# Designing a minibinder for DNA polymerase III subunit chi

The target is DNA polymerase III subunit chi from a Pseudomonadota bacterium.

Target sequence: MAQVRFFILKATGGMARLRQACALTEEAYLAGGRVLVWLDDAHQLEVFDQLLWTFSDRAFVPHERLAADPAGAEAPVQLHDGAALDARILDAGFDTLVNLHTAPAAEALRFGKVIEVIDGDPAVREAGRTRFRFYREAGASPEHIEVTADG

Starting binder: SLEELEEILEELEEEAEELKEALHELRKEEREFEKSTKDPEELKKVREIFKIEYKKLLKAYIEVQDEIRELRREIEEEEEEER

The two are predicted to dock like this:
């Protein structure tokens, strides 16, 4: 069963959540992972893409926007803003999902690792609780990890 | 020899760093162009050109990283034989 980890922040406003997701994406990449980052829409994808270039002076995370045909994916990190995780994506060899997509999806558990990032925004917390219950009911044992400002 | 393999590894690691720097500079140049480009049609063309160049450098970077991984494995094997 997939390893599901929820990283919990106190901050609101959304930017700290995205920066934390960038840091976790980098960590997975440096560990040799092939990472899919799943976002709600093209606007959030553009914000995340730019942030991934700039979130750390020392970081370099090679990444691409996932093409319609995932077979051509070359970068170890791919950004996805589609409504679903279809069969071509699930068969593309990603081992890690960084999930920033609001709606729950059973297909998320097809990844070996699922990283969730939740902040203090009430809507984000409510959606996160829904995904948490969804994973637990599907047989996963999601882990909570509190993120402090000092690490 | 082990010494020769480690020298090659050092050269590959330098090449990887140069490619990483080139990718950062390409992104910086793209951002500068985006700030100065007002015509939406021209902006679209510029982004496509940078995407093509990005893919070329990215492919080279990944290939060098693959070579580094292979060489590190070979060095580890050589170190075990010399023990």
């Amino acid at each position: 069963m997939a390893q599901v980890r929820f990283f919990i922040l106190k901050a609101t406003g959304g930017m700290a959540r995205l920066r934390q997701a960038c840091a976790l994406t980098e960590e997975a990449y440096l560990a040799g992972g092939r990472v899919l980052v799943w976002l709600d829409d093209a606007h959030q994808l553009e914000v995340f893409d730019q942030l991934l270039w700039t979130f750390s002076d020392r970081a370099f995370v090679p990444h691409e926007r996932l093409a319609a045909d995932p077979a051509g994916a070359e970068a170890p990190v791919q950004l996805h803003d589609g409504a679903a995780l279809d069969a071509r994506i699930l068969d593309a060899g990603f081992d890690t999902l960084v999930n920033l997509h609001t709606a729950p999806a059973a297909e998320a558990l097809r990844f070996g690792k699922v990283i969730e990032v939740i902040d203090g925004d009430p809507a984000v917390r409510e959606a996160g609780r829904t995904r948490f219950r969804f994973y637990r009911e599907a047989g996963a044992s999601p882990e909570h990890i509190e993120v402090t400002a000092d690490g | 020899s082990l010494e020769e393999l480690e020298e090659i590894l050092e050269e590959l690691e330098e090449e990887a760093e140069e490619l990483k720097e080139a990718l950062h500079e390409l992104r910086k140049e793209e951002r500068e162009f985006e700030k100065s480009t007002k015509d939406p049609e021209e902006l679209k063309k510029v982004r496509e050109i940078f995407k093509i160049e990005y893919k070329k450098l990215l492919k080279a970077y990944i290939e060098v990283q693959d070579e580094i991984r292979e060489l590190r494995r070979e060095i580890e094997e050589e170190e075990e034989e010399e023990r």

All structures and outcomes here are computed predictions, untested by experiment.

## R to K at position 27, L to I at position 58

The binder's R27 lies in helix 1 and L58 in helix 2. The starting design has no reliable pose, so their contacts are unknown. Is this mutant predicted to outperform it?

Result: No, it underperforms. The pose stays uncertain, and neither change can be blamed alone.

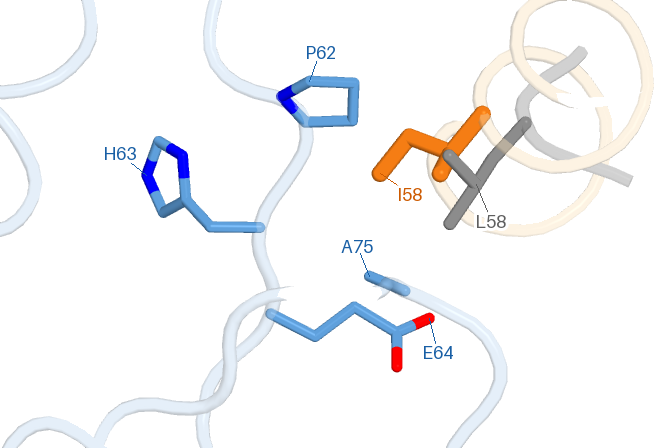
L to I at position 58 near target P62, H63, E64 and A75, with the old side chain gray, the new orange and target residues blue. Dashes in these pictures mark polar contacts in a single prediction; some don't hold up in repeat predictions, and the text doesn't count them.

## R to T at position 31

The start remains the working design, and its R31, in helix 1, has no known partner. Is threonine a good or bad idea for predicted binding?

Result: Neither; it holds steady. The binder still lacks a dependable placement, and R31 stays.

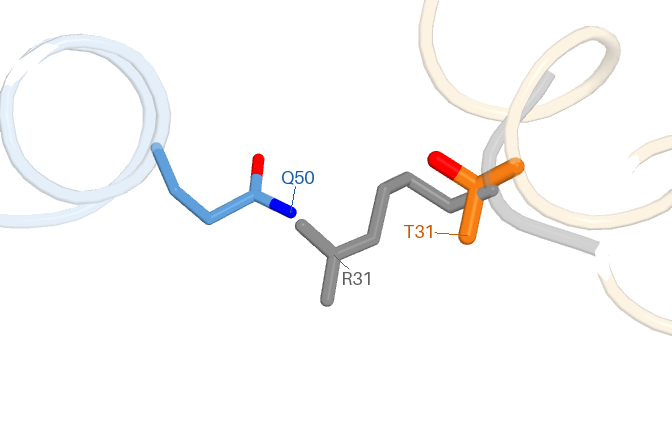
R to T at position 31, with target Q50.

## L to F at position 23

The contacts of L23, in helix 1, are also unknown. Is a larger, aromatic side chain a predicted upgrade or downgrade?

Result: A downgrade. Without a trustworthy pose, the cause is unclear.

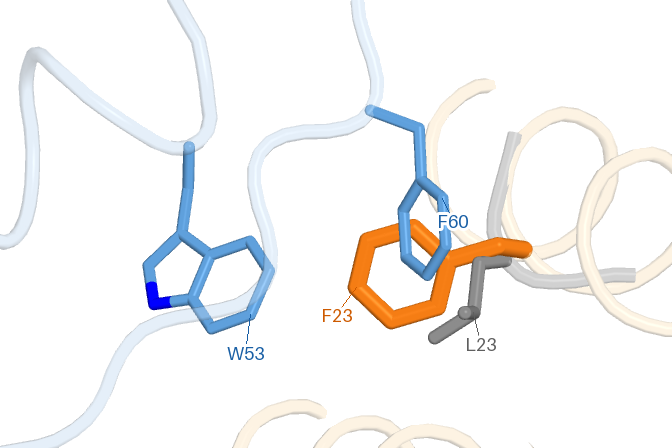
L to F at position 23, with target W53 and F60 and the old binder laid onto the new pose.

## R to T at position 27, K to Q at position 55

These changes remove a positive charge from each helix, at positions without established contacts. Do they raise predicted binding?

Result: They lower it. The pose remains unresolved, and their effects cannot be separated.

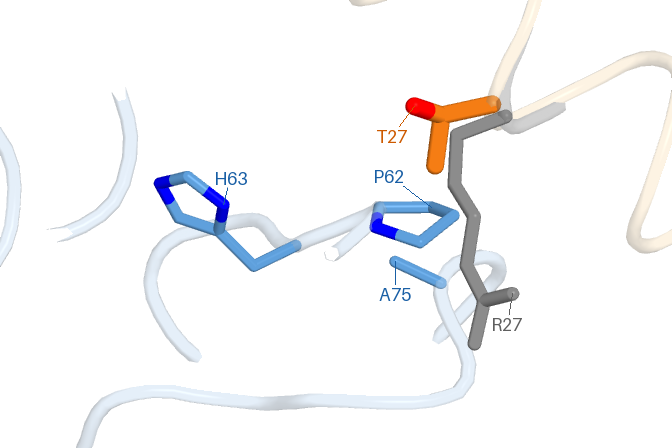
R to T at position 27, with target P62, H63 and A75 and the old binder laid onto the new pose.

## K to R at position 59

K59, in helix 2, has no known partner, and arginine preserves its charge. Is this mutant expected to beat the working design?

Result: Yes, and it takes over. A credible pose emerges, with R59 forming a salt bridge to target E74. Arginine's broad charged tip may engage that carboxylate more readily than lysine's.

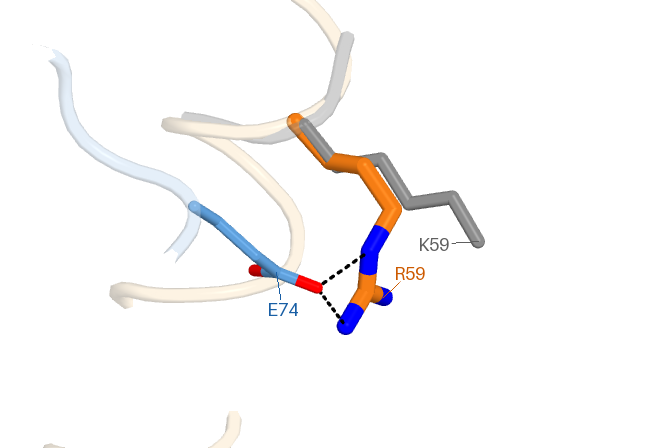
K to R at position 59, with target E74.

## L to P at position 58

In this pose, L58 rests against target P62, E64 and A75. Is proline a good or bad idea?

Result: A bad one; predicted binding drops sharply. The pose becomes unreliable. Proline lacks a backbone hydrogen-bond donor, so it probably distorts helix 2 besides giving up leucine's packing.

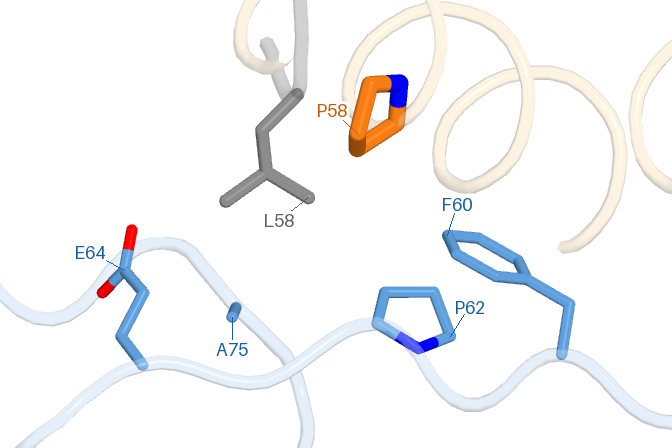
L to P at position 58, with target F60, P62, E64 and A75.

## Q to M at position 65, R to I at position 69

Neither of these polar residues in helix 2 touches the target consistently. Is a hydrophobic pair an upgrade or a downgrade?

Result: A predicted upgrade, and both changes stay. M65 grazes target Y29 and L30, while I69 brushes L30. The binder's K20 gains a hydrogen bond to the backbone of target R58, and L58 meets target F60. Nonpolar side chains plausibly suit this nonpolar patch, though neither earns individual credit.

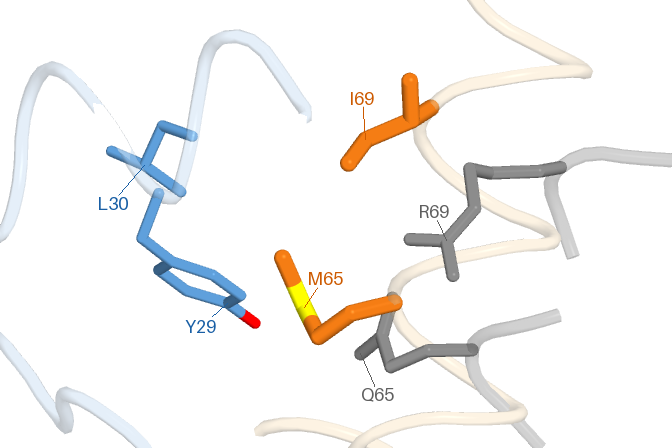
Q to M at position 65 and R to I at position 69, with target Y29 and L30.

## E to Y at position 13

E13, in helix 1, makes no lasting target contact. Does tyrosine raise predicted binding?

Result: It does, and is carried forward. The pose shifts, bringing Y13, A16 and E17 against target F60. K20 trades the backbone of target R58 for that of W53, while L23 leaves target F60 and R27 leaves target W53. The gain may come from covering F60 with another aromatic ring, or from the wider rearrangement.

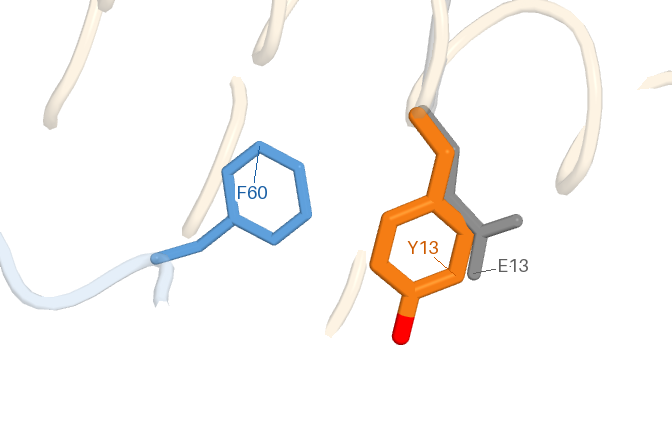
E to Y at position 13, with target F60 and the old binder laid onto the new pose.

## Y to L at position 61

Y61, in helix 2, lies against target W53, F60 and P62 and hydrogen-bonds to the backbone of V61. Is leucine predicted to outperform it?

Result: Yes, and L61 joins the working design. It keeps only the contacts with target W53 and P62, while the binder's L58 gains packing on P62. A smaller side chain may let the helix sit more snugly, outweighing the lost hydrogen bond.

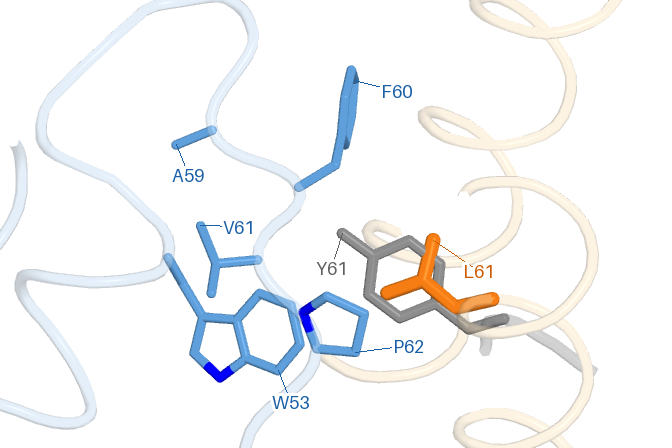
Y to L at position 61, with target W53, A59, F60, V61 and P62.

## M to A at position 65

The binder's M65 now nestles against target Y29 and F60. Is trimming it a good or bad idea?

Result: A bad idea; predicted binding drops. A65 touches target P62 instead, and L58 loses its contact there. Methionine's length seems necessary to reach the aromatic rings, so it stays.

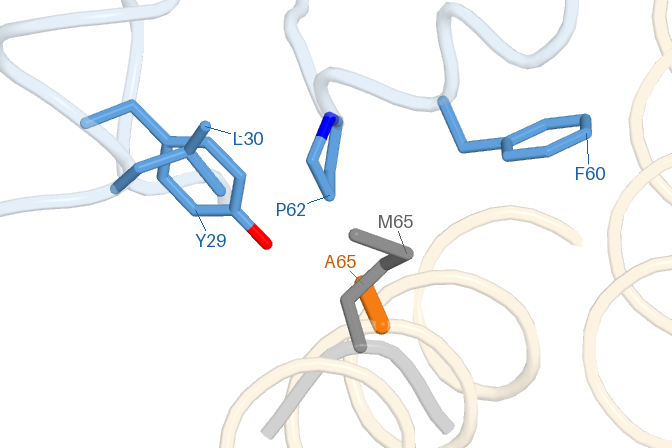
M to A at position 65, with target Y29, L30, F60 and P62.

## I to M at position 62

I62, in helix 2, contacts target P62 and P76. Is methionine a predicted upgrade or downgrade?

Result: An upgrade, and it is kept. M62 holds those contacts and adds target E74 and A75, probably because a longer, flexible chain follows this loop better. On helix 1, K20 gains a hydrogen bond to the backbone of target S56, and H24 settles against target W53 and T54.

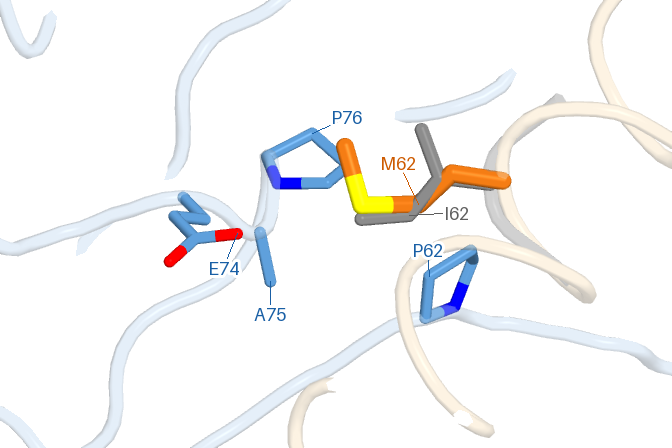
I to M at position 62, with target P62, E74, A75 and P76.

## L to Y at position 58

L58 sits among target P62, E64 and A75. Does a larger ring here raise predicted binding?

Result: No, it lowers it greatly. No dependable pose remains, suggesting that tyrosine is too bulky for the space leucine fills.

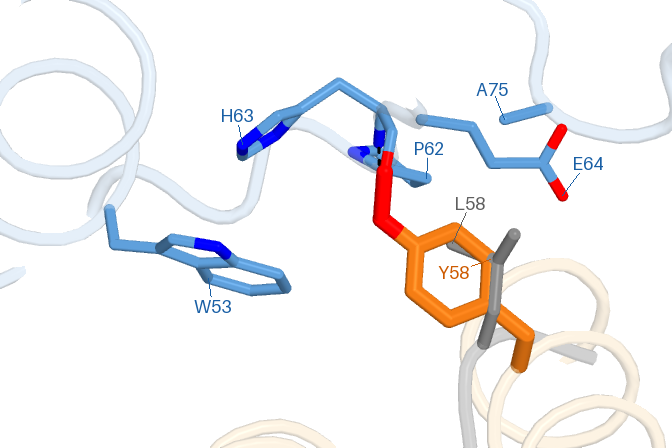
L to Y at position 58, with target W53, P62, H63, E64 and A75.

## A to L at position 16

A16, in helix 1, touches target F60. Is leucine expected to do better?

Result: No, it does far worse. L16 still touches target F60 and L61 gains contact with it, but Y13 and E17 lose theirs. K20 also loses its hydrogen bond to target W53. The extra bulk probably props helix 1 away from the surface.

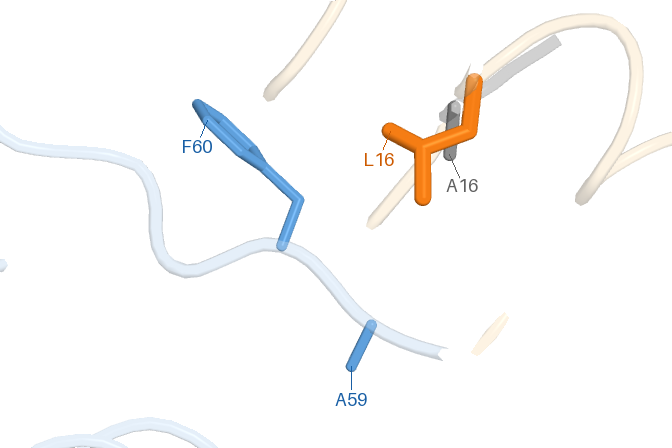
A to L at position 16, with target A59 and F60.

## E to G at position 21

E21, in helix 1, has no regular partner on the target. Is glycine a good or bad idea?

Result: Neither; predicted binding holds steady, and E21 stays. G21 makes no lasting contact either, which likely explains the tolerance despite glycine's tendency to loosen helices.

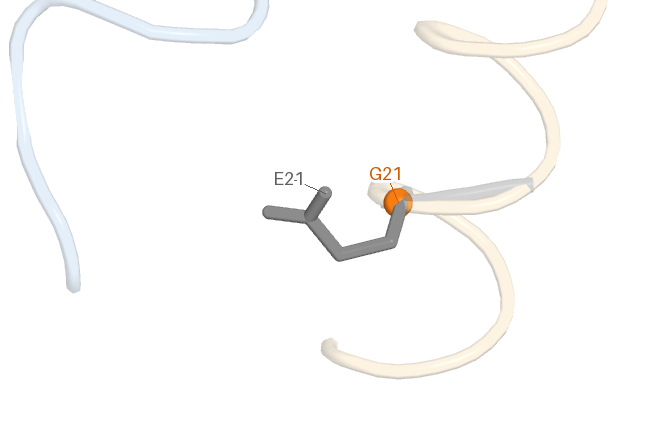
E to G at position 21, with no target residue close enough to draw.

## R to E at position 27

R27 forms salt bridges with target E46 and D49 and lies against the like-charged R65. Is reversing its charge an upgrade or a downgrade?

Result: A predicted downgrade. E27 finds no stable partner, probably because the acidic residues repel it. The binder's E30 also loses its salt bridge to target R65, K20 its hydrogen bond to target S56, and H24 its contact with target T54.

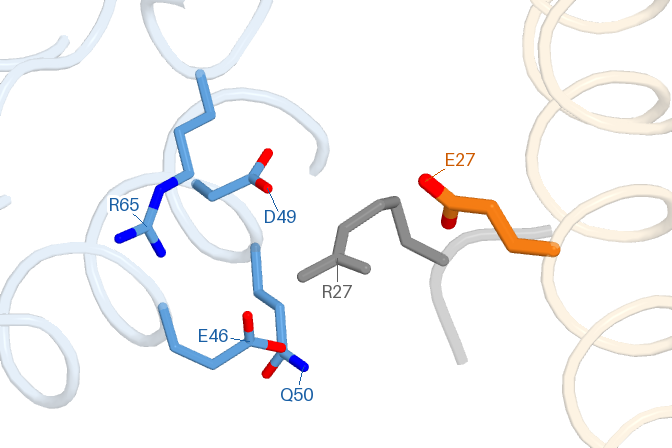
R to E at position 27, with target E46, D49, Q50 and R65.

## L to E at position 58

L58 still packs against target P62, E64 and A75. Does glutamate raise predicted binding?

Result: No, it falls steeply, and the pose becomes uncertain. Burying a negative charge beside target E64 is probably costly. Together with proline and tyrosine, this suggests a site selective for both shape and chemistry.

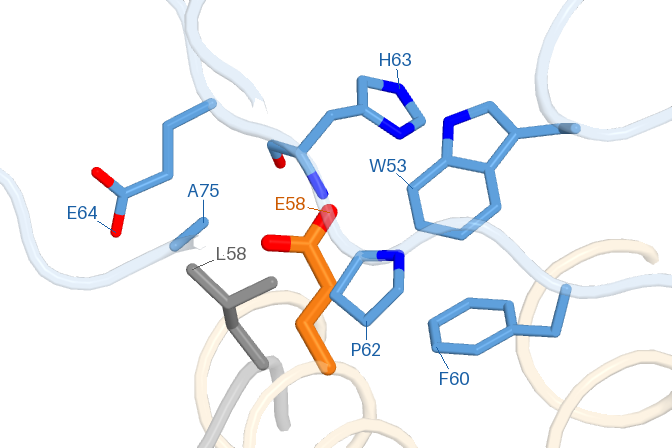
L to E at position 58, with target W53, F60, P62, H63, E64 and A75.

## R to H at position 31

R31 lies along target E46 and Q50, making a salt bridge to the former and a hydrogen bond to the latter. Is histidine predicted to outperform it?

Result: No, performance is on par, so R31 stays. H31 leaves target Q50 but touches and hydrogen-bonds to E46, which apparently suffices.

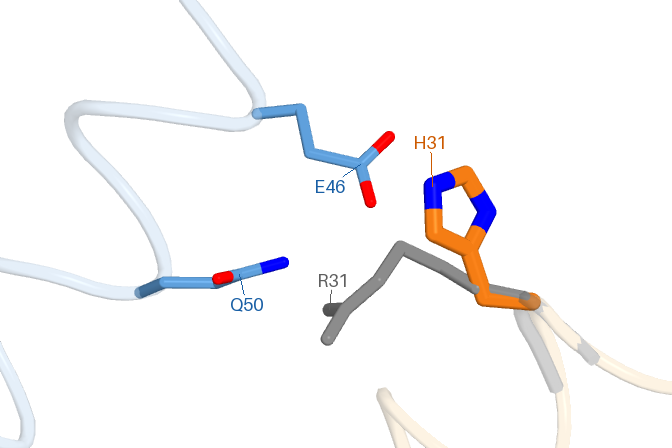
R to H at position 31, with target E46 and Q50.

## K to M at position 55

K55 forms salt bridges with target E64 and E74, rests on E74 and hydrogen-bonds to the backbone of G72. Is methionine a good or bad idea?

Result: Neither; predicted binding is level, and K55 stays. M55 packs against both glutamates, while the binder's K51 picks up a salt bridge to target E64, possibly compensating. L58 swaps target A75 for H63.

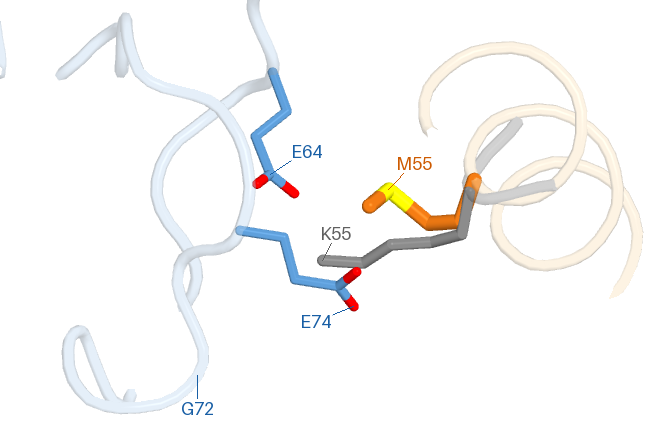
K to M at position 55, with target E64, G72 and E74.

## What this target wants

The best design carries Y13, R59, L61, M62, M65 and I69. It has a confidently modelled interface and is predicted to bind far better than the start.

Final binder: SLEELEEILEELYEEAEELKEALHELRKEEREFEKSTKDPEELKKVREIFKIEYKKLLRALMEVMDEIIELRREIEEEEEEER

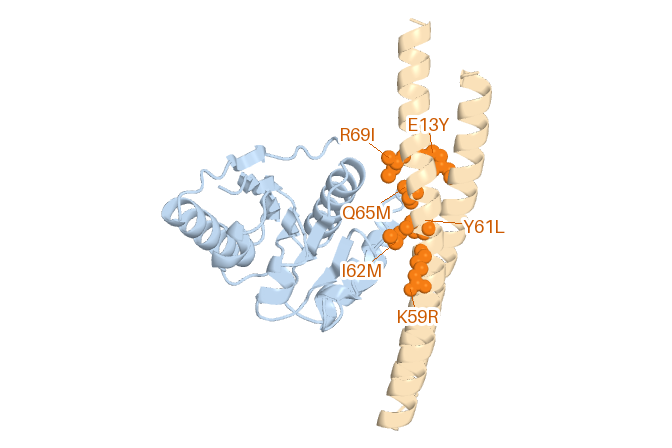
The final complex, with the target pale blue, the binder pale orange and side chains that differ from the start as orange spheres.

On helix 2, the predictions favor a fitted hydrophobic face. L58, L61 and M62 surround target P62, while M65 reaches target Y29 and F60 and I69 covers target L30. Beside this face, R59 pairs with target E74.

On helix 1, they favor aromatic Y13 and small A16 against target F60, and positive R27 facing target E46 and D49. K20 hydrogen-bonds to the backbone of target W53, S56 and A59, though it was never varied. Positions 21, 31 and 55 tolerate the changes tried.

The predictions argue against bulk at binder position 16, negative charge at 27, alanine at 65 and, emphatically, proline, tyrosine or glutamate at 58.